Fitting an antibody to a YcfA family protein

The target was a YcfA family protein from an unclassified member of the Parcubacteria group, and the sequence used may represent just one domain of it.

Target sequence: MGEYANVKIKKLLNFIKRLVSHNKDLQLVQGGRHNYLVKYPFWSRPFPIPFKQRIVSKFIVKDLKEALVKDNICTEEEFDNEFK

The binder was an antibody Fv with a heavy chain (HC) and a light chain (LC).

Starting design: VH: DVQLQESGPSLVKPSQTLSLTCSVTGDSISSGHWSWIRKFPGNRLEYMGYVGSNGRTYYNPSLKSRISITRDTSKNQYYLDLNSVTTEDTATYYCANAAFDYWGQGTLVTVSA VL: DIVLTQSPATLSVTPGNSVSLSCRASQSIDEALHWYQQKSHESPRLLIKYASELESGIPSRFRGRGRGTRFRLSINSVETEDFGMYFCQQHENRLFTFGGGTKLEIK

In silico complex, binder last:
């Protein structure tokens, strides 16, 4: 059992939607059949979130956290309060 | 609609500090990233840096010892200070939002004795 | 630093004809490239994001292509309002850099 091992896709997407409501430059769009894309202008490419499985890979969750925190889209505490 | 507007002096003497203000309406600067860009005579554009949502900054390494970008969220303004200017700092200065889809009109600053 | 080289420096065209502008990166930047238009006495106007994604409100005669180190901006059937400067800009890293520009002028 590791950090972020049980993050449900629905909960992750709802958190991202809340962030989008507070930051005009953050976007959540559907990229393909099985991916959402999180977009921020300073990122060199969109961040994909697969939604085929109900539980999101802990590695994707950790990488998304790092990207969001690096650009102060959310704090580490805000993210961890939601998912740890 | 987001609007950005640069203001400040049009003439600065060598060795002084160039100080500019960007006033933002239609969006809060408390979130996002807020940039300064300049355009030299001859149409060369240079990214100068930004201030982010928590006040953290990024500066172009070529300017790192001379540049400061700050903000005042209560006034919805952010600022450029460029120290120890020379005539090579003569340029049109722009402020812009994170997505670079909103830019100020630009303000020409001439550095001359 | 990632250097962007634009060519040609100046491109003369009769309205109604099509043109293609080039931007070359000194290293691979995948699709992390924007295109801007700047007319005299105006601020830059974002045209294309991520090499090929048209910005909202930009006419469909503008088209971006490219990946890696070679990028092109095409303008199909140039209109009189299209004359001005065109810049590419990379966003692969935080030190954003711009190309030297292409001036599009009436022939």
């Amino acid at each position: 059992m590791g950090e972020y091992a049980n993050v449900k896709i629905k909960k992750l997407l709802n958190f991202i939607k809340r962030l989008v409501s507070h930051n005009k430059d953050l976007q959540l769009v559907q990229g393909g059949r099985h991916n959402y894309l999180v977009k921020y202008p300073f990122w060199s490419r969109p961040f994909p979130i697969p939604f085929k499985q109900r539980i999101v890979s802990k590695f994707i969750v950790k990488d998304l956290k790092e990207a969001l925190v690096k650009d102060n889209i959310c704090t580490e505490e805000e993210f961890d309060n939601e998912f740890k | 609609d987001v609007q950005l507007q640069e203001s400040g002096p049009s003439l600065v003497k060598p060795s002084q500090t160039l100080s500019l203000t960007c006033s933002v309406t239609g969006d809060s600067i408390s979130s996002g990233h807020w940039s300064w860009i300049r355009k030299f005579p001859g149409n060369r554009l240079e990214y100068m840096g930004y201030v982010g949502s928590n006040g953290r900054t990024y500066y172009n390494p070529s300017l790192k010892s001379r540049i400061s970008i700050t903000r005042d969220t209560s006034k919805n303004q952010y600022y450029l200070d460029l120290n120890s200017v020379t005539t090579e700092d003569t340029a049109t200065y722009y402020c812009a939002n994170a997505a670079f889809d909103y830019w100020g009109q630009g303000t020409l600053v001439t550095v001359s004795a | 630093d990632i250097v962007l080289t634009q060519s040609p420096a100046t491109l003369s065209v009769t309205p109604g004809n099509s043109v293609s502008l080039s931007c070359r990166a000194s290293q691979s930047i995948d699709e992390a490239l924007h295109w801007y238009q700047q007319k005299s006495h105006e601020s830059p106007r974002l045209l294309i994001k991520y090499a090929s994604e048209l910005e909202s409100g930009i006419p469909s005669r503008f088209r971006g292509r490219g990946r890696g180190t070679r990028f092109r901006l095409s303008i199909n059937s140039v209109e009189t309002e299209d004359f001005g400067m065109y810049f590419c800009q990379q966003h692969e890293n935080r030190l954003f850099t711009f190309g030297g520009g292409t001036k599009l002028e009436i022939k």

The site consisted mostly of loops. One stretch ran from S21, at the end of a helix, through K24 and D25 to Q27. Another ran from K39 to P46 and included the hydrophobic P41 and F42, while a third carried D71, N72 and I73. Bare residue names like these belong to the target. Binder residues always carry HC or LC and are numbered sequentially along each chain, not by an antibody numbering scheme.

All structures here were computed, and each verdict reflects a prediction about the interface, not a measured affinity. A script chose the substitutions, and each candidate was compared with its parent, the best design up to that point.

Candidate 1 combined HC Y50→K, HC F100→Y and LC Y50→F. HC Y50 had rested against F42, which HC F100 only grazed, and LC Y50 had lightly touched Y40 and W43 through P46. The set was predicted to be very damaging, and the binder could no longer be placed reliably. Losing a ring beside F42 or shifting hydroxyl groups may have mattered, but the effects could not be separated.

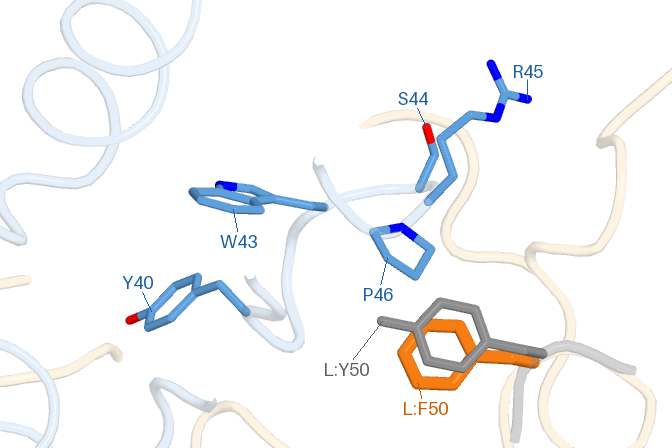
LC Y50→F overlaid on the parent's pose near Y40 and W43 through P46, with the old side chain gray, the new one orange and target residues blue. These views use one predicted model apiece and draw its polar contacts as dashes; the discussion ignores those that don't recur across predictions.

Candidate 2 carried HC G32→Q, HC F100→V, LC E92→N and LC F96→M. HC G32 had brushed N23, D25 and Y40, and HC F100 had brushed F42. LC E92 had formed a salt bridge with R45, and LC F96 had leaned on F42. Predicted affinity fell steeply, with no dependable binding arrangement. Removing a charge pair and two aromatic rings while enlarging a glycine offered several possible causes.

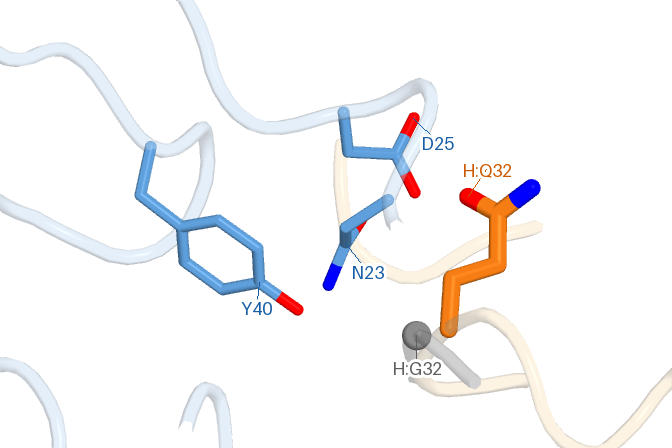
HC G32→Q on the parent's pose, with N23, D25 and Y40.

Candidate 3 introduced HC N54→S, LC D30→T and LC R94→E. HC N54 had hydrogen bonded to N72, and LC D30 had paired with R45. LC R94 had lain against F42 and formed a salt bridge with D71, though close to the similarly charged K70. This candidate badly underperformed in silico and yielded no trustworthy pose. Giving up both salt bridges and putting an acid near D71 plausibly outweighed any attraction to K70.

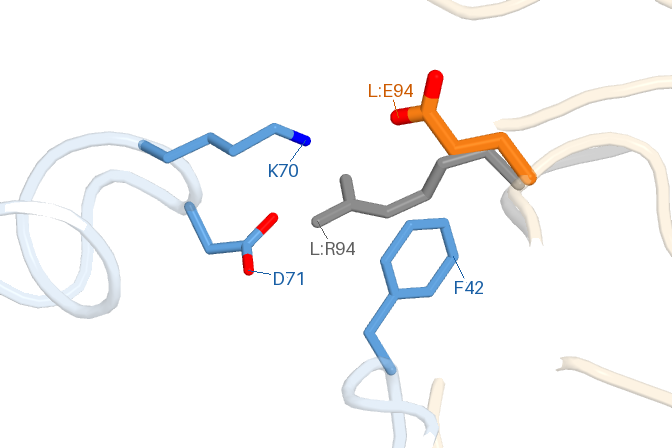
LC R94→E with F42, K70 and D71.

Candidate 4 made a single substitution, HC A98→G, at an alanine nestled against D25 and F42. It was predicted to be harmful. The glycine kept only faint contact with P41 and F42, suggesting that the lost methyl group had filled useful space. Glycine may also have loosened the loop.

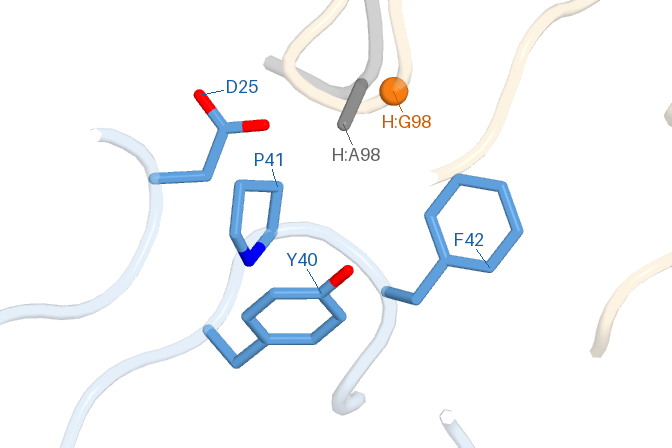
HC A98→G beside D25, Y40, P41 and F42.

Candidate 5 brought together HC G32→W, HC N97→F, HC A99→V and LC D30→E. HC G32 had skimmed N23, D25 and Y40, HC N97 had skimmed D25, HC A99 had sat against P41, and LC D30 had paired with R45. Predicted affinity dropped sharply, and the position of the binder became uncertain. Every replacement was larger than the original, so crowding was a reasonable suspect.

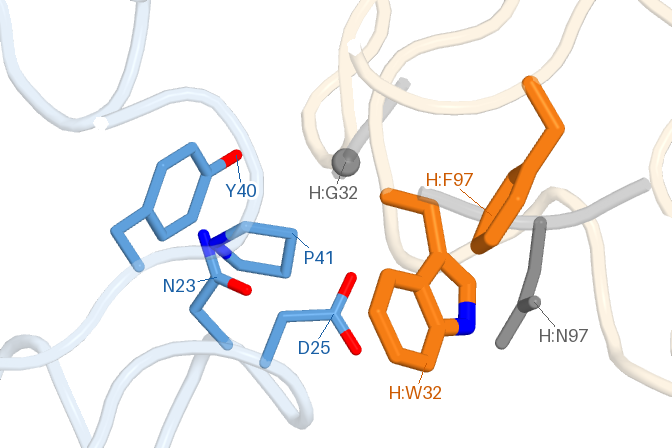
HC G32→W and HC N97→F with N23, D25, Y40 and P41.

Candidate 6 changed only LC F96→V, where the phenylalanine had pressed against F42. The substitution was predicted to be severely damaging and left no credible pose. Valine is hydrophobic too, but it is short and branched, so the interface probably depended on the reach and flat face of the ring.

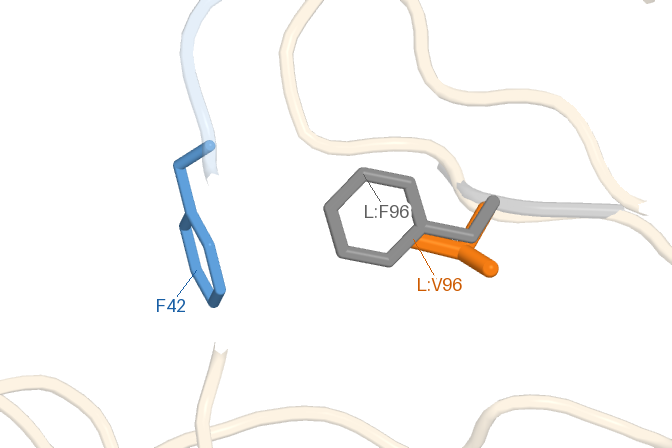
LC F96→V overlaid on the parent's pose beside F42.

Candidate 7 tested HC Y50→R, replacing another ring that lay against F42. It outperformed the starting design in silico and became the parent. The arginine still contacted F42, as its long chain and flat, charged tip are well suited to do. HC H33 gave up Y40 and D71 for hydrogen bonds to D25, and HC A98 gained contact with P41. The benefit may have come partly from this resettling. The lysine in candidate 1 had also been positive, but its accompanying changes prevented a fair comparison.

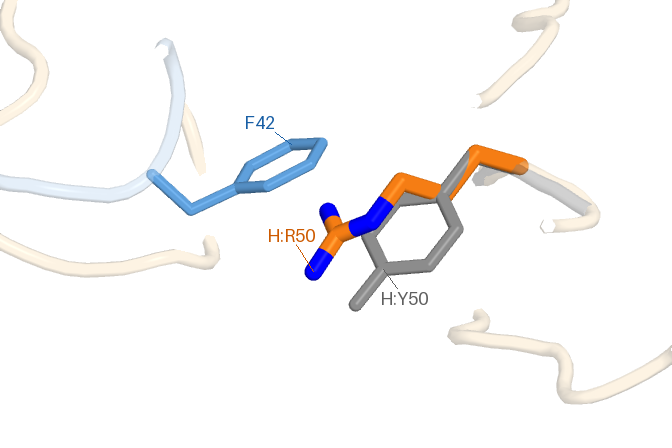
HC Y50→R beside F42, with the old binder laid onto the new pose.

Candidate 8 combined HC R56→E, HC A98→G, LC A32→S and LC E92→Y. In the new parent, HC R56 had only grazed N72, HC A98 had sat against P41 and F42, and LC A32 had met S44, which LC E92 touched lightly. The combination was predicted to be very harmful. HC E56 gained a hydrogen bond to N72 and LC S32 one to the S44 backbone, while LC Y92 remained marginal. HC G98 again made only weak contact, a likely contributor given candidate 4.

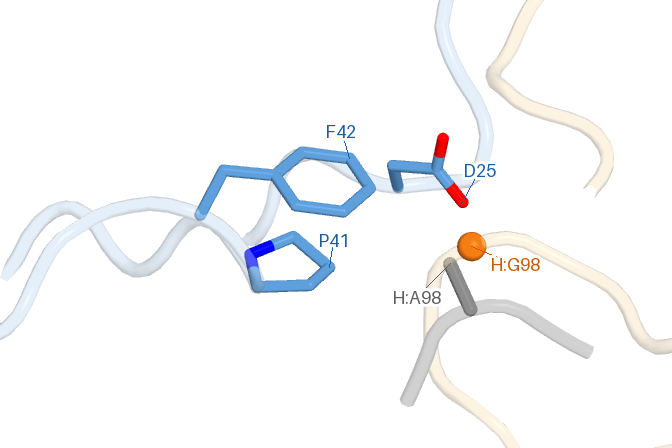
HC A98→G with D25, P41 and F42.

Candidate 9 carried HC S31→E, HC G32→Q, HC R50→V and LC Y50→M. HC S31 had hydrogen bonded to the K24 backbone, HC G32 had brushed K24 and D25, HC R50 had contacted F42, and LC Y50 had spread over K39, R45 and P46. It underperformed by a wide margin in silico, without a reliable pose. Stripping broad side chains from both F42 and the surface around P46 may have cost too much packing.

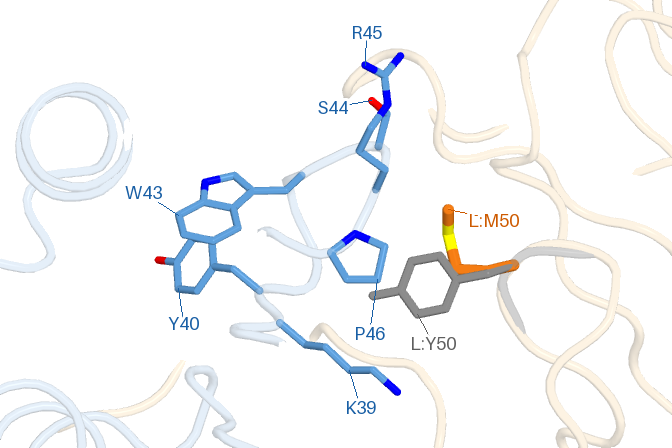
LC Y50→M on the parent's pose, near K39, Y40 and W43 through P46.

Candidate 10 introduced HC D27→T, HC A99→I and LC E53→V. HC D27 and LC E53 had formed salt bridges with K24 and K39 respectively, while HC A99 had just reached P41. Predicted affinity plunged, and no convincing complex emerged. Both lysines lost their acidic partners, a plausible cause, although the branched isoleucine could also have fitted poorly.

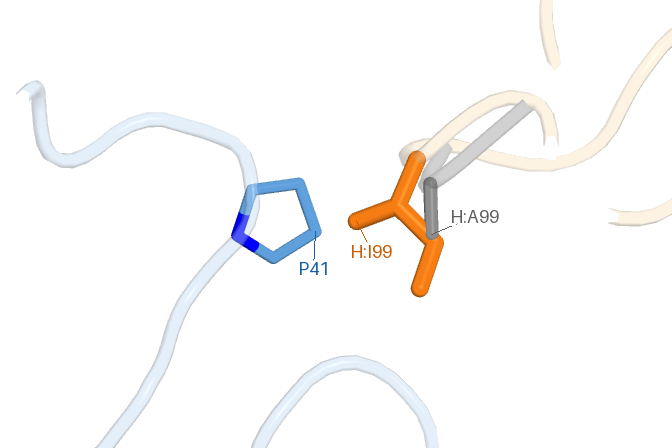
HC A99→I overlaid on the parent's pose beside P41.

Candidate 11 made HC S28→T, HC G32→I and LC E53→V. HC S28 had lightly touched K24, HC G32 had skimmed K24 and D25, and LC E53 had paired with K39. These were predicted to be highly damaging together. The binder shifted, with HC I32 against N23 and I73 and neither HC T28 nor LC V53 in lasting contact. HC D27 lost K24, and HC H33 lost its backbone hydrogen bond to D25. The isoleucine may have made room for itself at its neighbors' expense.

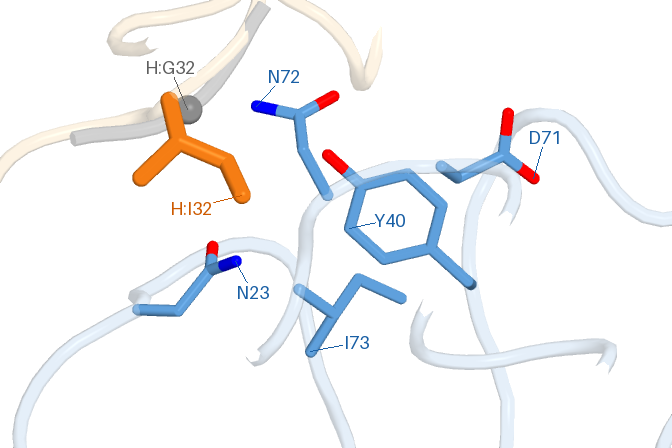
HC G32→I with N23, Y40, D71, N72 and I73, the old binder laid onto the new pose.

Candidate 12 isolated HC H33→S, at a histidine that had hydrogen bonded to D25 and rested against F42. Predicted affinity fell a long way. Yet the serine kept those interactions, and HC S31 added a backbone-to-backbone hydrogen bond with K24. The contacts did not explain the loss.

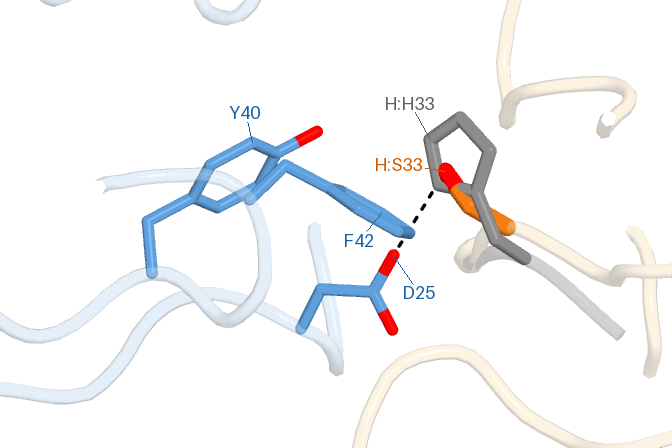
HC H33→S with D25, Y40 and F42.

Candidate 13 combined HC S31→R, HC S53→Y and HC A99→W. HC S31 had hydrogen bonded to the K24 backbone, HC S53 had made no persistent contact, and HC A99 had grazed P41. The trio was predicted to be advantageous and was carried forward as the parent. HC W99 lay across Q27, K39, Y40 and P41 and hydrogen bonded to the D25 backbone. HC R31 met H22 and bonded to the backbones of S21 and K24, despite sharing the lysine's charge. HC Y53 merely brushed N23, Y40 and N72. Broader coverage probably helped, though no substitution could be credited alone.

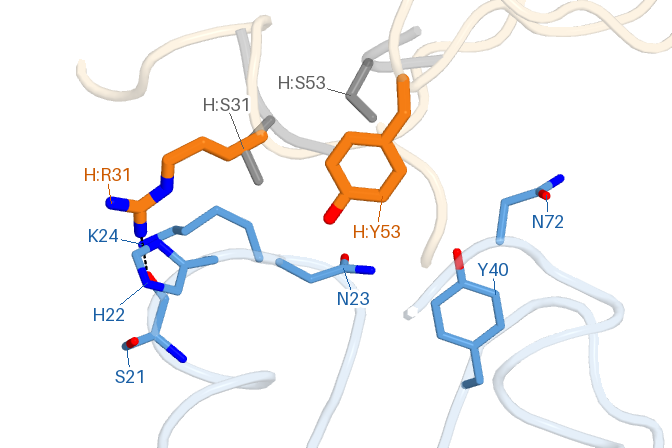
HC S31→R and HC S53→Y with S21 through K24, Y40 and N72.

Candidate 14 carried HC R31→K, HC G32→W, HC H33→D and LC R94→Q. HC R31 had engaged S21, H22 and K24, HC G32 had skimmed D25, HC H33 had held D25 and F42, and LC R94 had paired with D71. It heavily underperformed in silico and could not be positioned with confidence. An acid beside D25 may have been repelled, and the tryptophan may have lacked room.

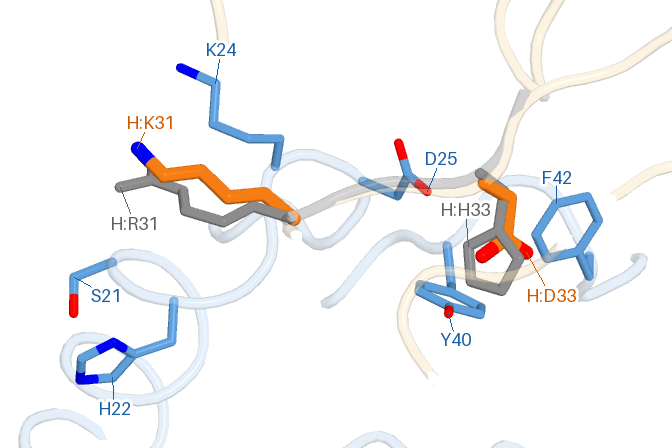
HC R31→K and HC H33→D on the parent's pose, with S21, H22, K24, D25, Y40 and F42.

Candidate 15 introduced HC H33→S, HC R56→D, HC F100→L and LC E92→Y. HC H33 had held D25 and F42, HC R56 had lain against N72, HC F100 had no stable contact, and LC E92 had brushed S44. Predicted affinity rose, and all four were kept. HC D56 hydrogen bonded to N72, and HC Y53 gained a bond to the I73 backbone. HC S33 retained F42 and the backbone hydrogen bond to D25, while HC L100 stayed off the target and LC Y92 remained marginal. LC R94 lost its salt bridge, and HC R31 lost its unfavorable closeness to the charge of K24. Better hydrogen bonding around N72 may have helped, though a bond there had not rescued candidate 8. HC H33→S, predicted to be harmful alone, appeared tolerated in this setting.

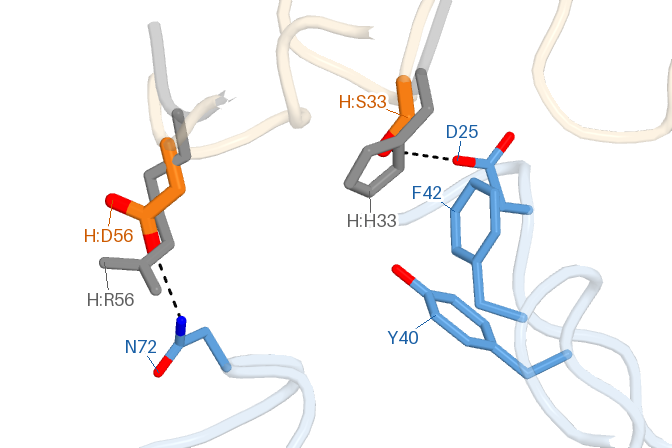
HC H33→S and HC R56→D with D25, Y40, F42 and N72.

Candidate 15 was the best design overall, far outperforming the start in silico with a confidently modelled interface. It carried HC S31→R, HC H33→S, HC Y50→R, HC S53→Y, HC R56→D, HC A99→W, HC F100→L and LC E92→Y.

Final design: VH: DVQLQESGPSLVKPSQTLSLTCSVTGDSISRGSWSWIRKFPGNRLEYMGRVGYNGDTYYNPSLKSRISITRDTSKNQYYLDLNSVTTEDTATYYCANAWLDYWGQGTLVTVSA VL: DIVLTQSPATLSVTPGNSVSLSCRASQSIDEALHWYQQKSHESPRLLIKYASELESGIPSRFRGRGRGTRFRLSINSVETEDFGMYFCQQHYNRLFTFGGGTKLEIK

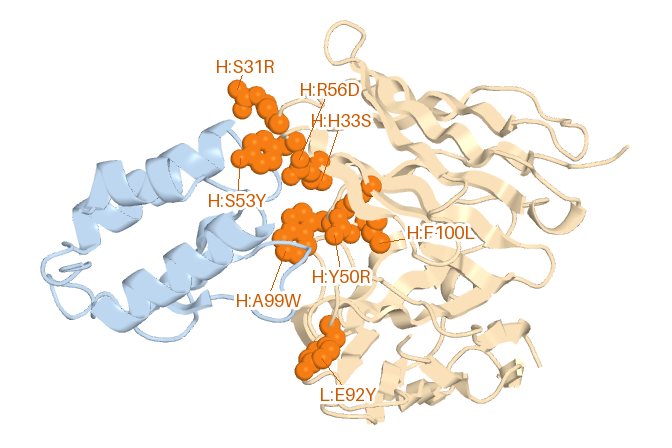
The final complex, with the target pale blue, the binder pale orange and side chains that differ from the start as orange spheres.

Above all, the predictions favored close packing around F42, with an aromatic ring at LC 96, arginine at HC 50 and alanine at HC 98. Single substitutions supported each of these choices. With less certainty, they favored tryptophan at HC 99 across Q27 and K39 through P41, and tyrosine at LC 50 against K39 and P46. Around that center, the best design placed acids at HC 27 and LC 53 opposite K24 and K39. It also made hydrogen bonds from HC R31 and HC S33 to the stretch from S21 to D25, from HC Y53 and HC D56 to the loop bearing N72, and from LC H91 to the W43 backbone.

The predictions argued against shrinking LC F96 or HC A98. Enlarging HC G32 or removing the acids facing the lysines appeared only in losing candidates, though always alongside other changes. The salt bridges to R45 and D71 seemed dispensable in the final setting, and serine at HC 33 was favored only in combination, so each substitution needed judging in the design that carried it.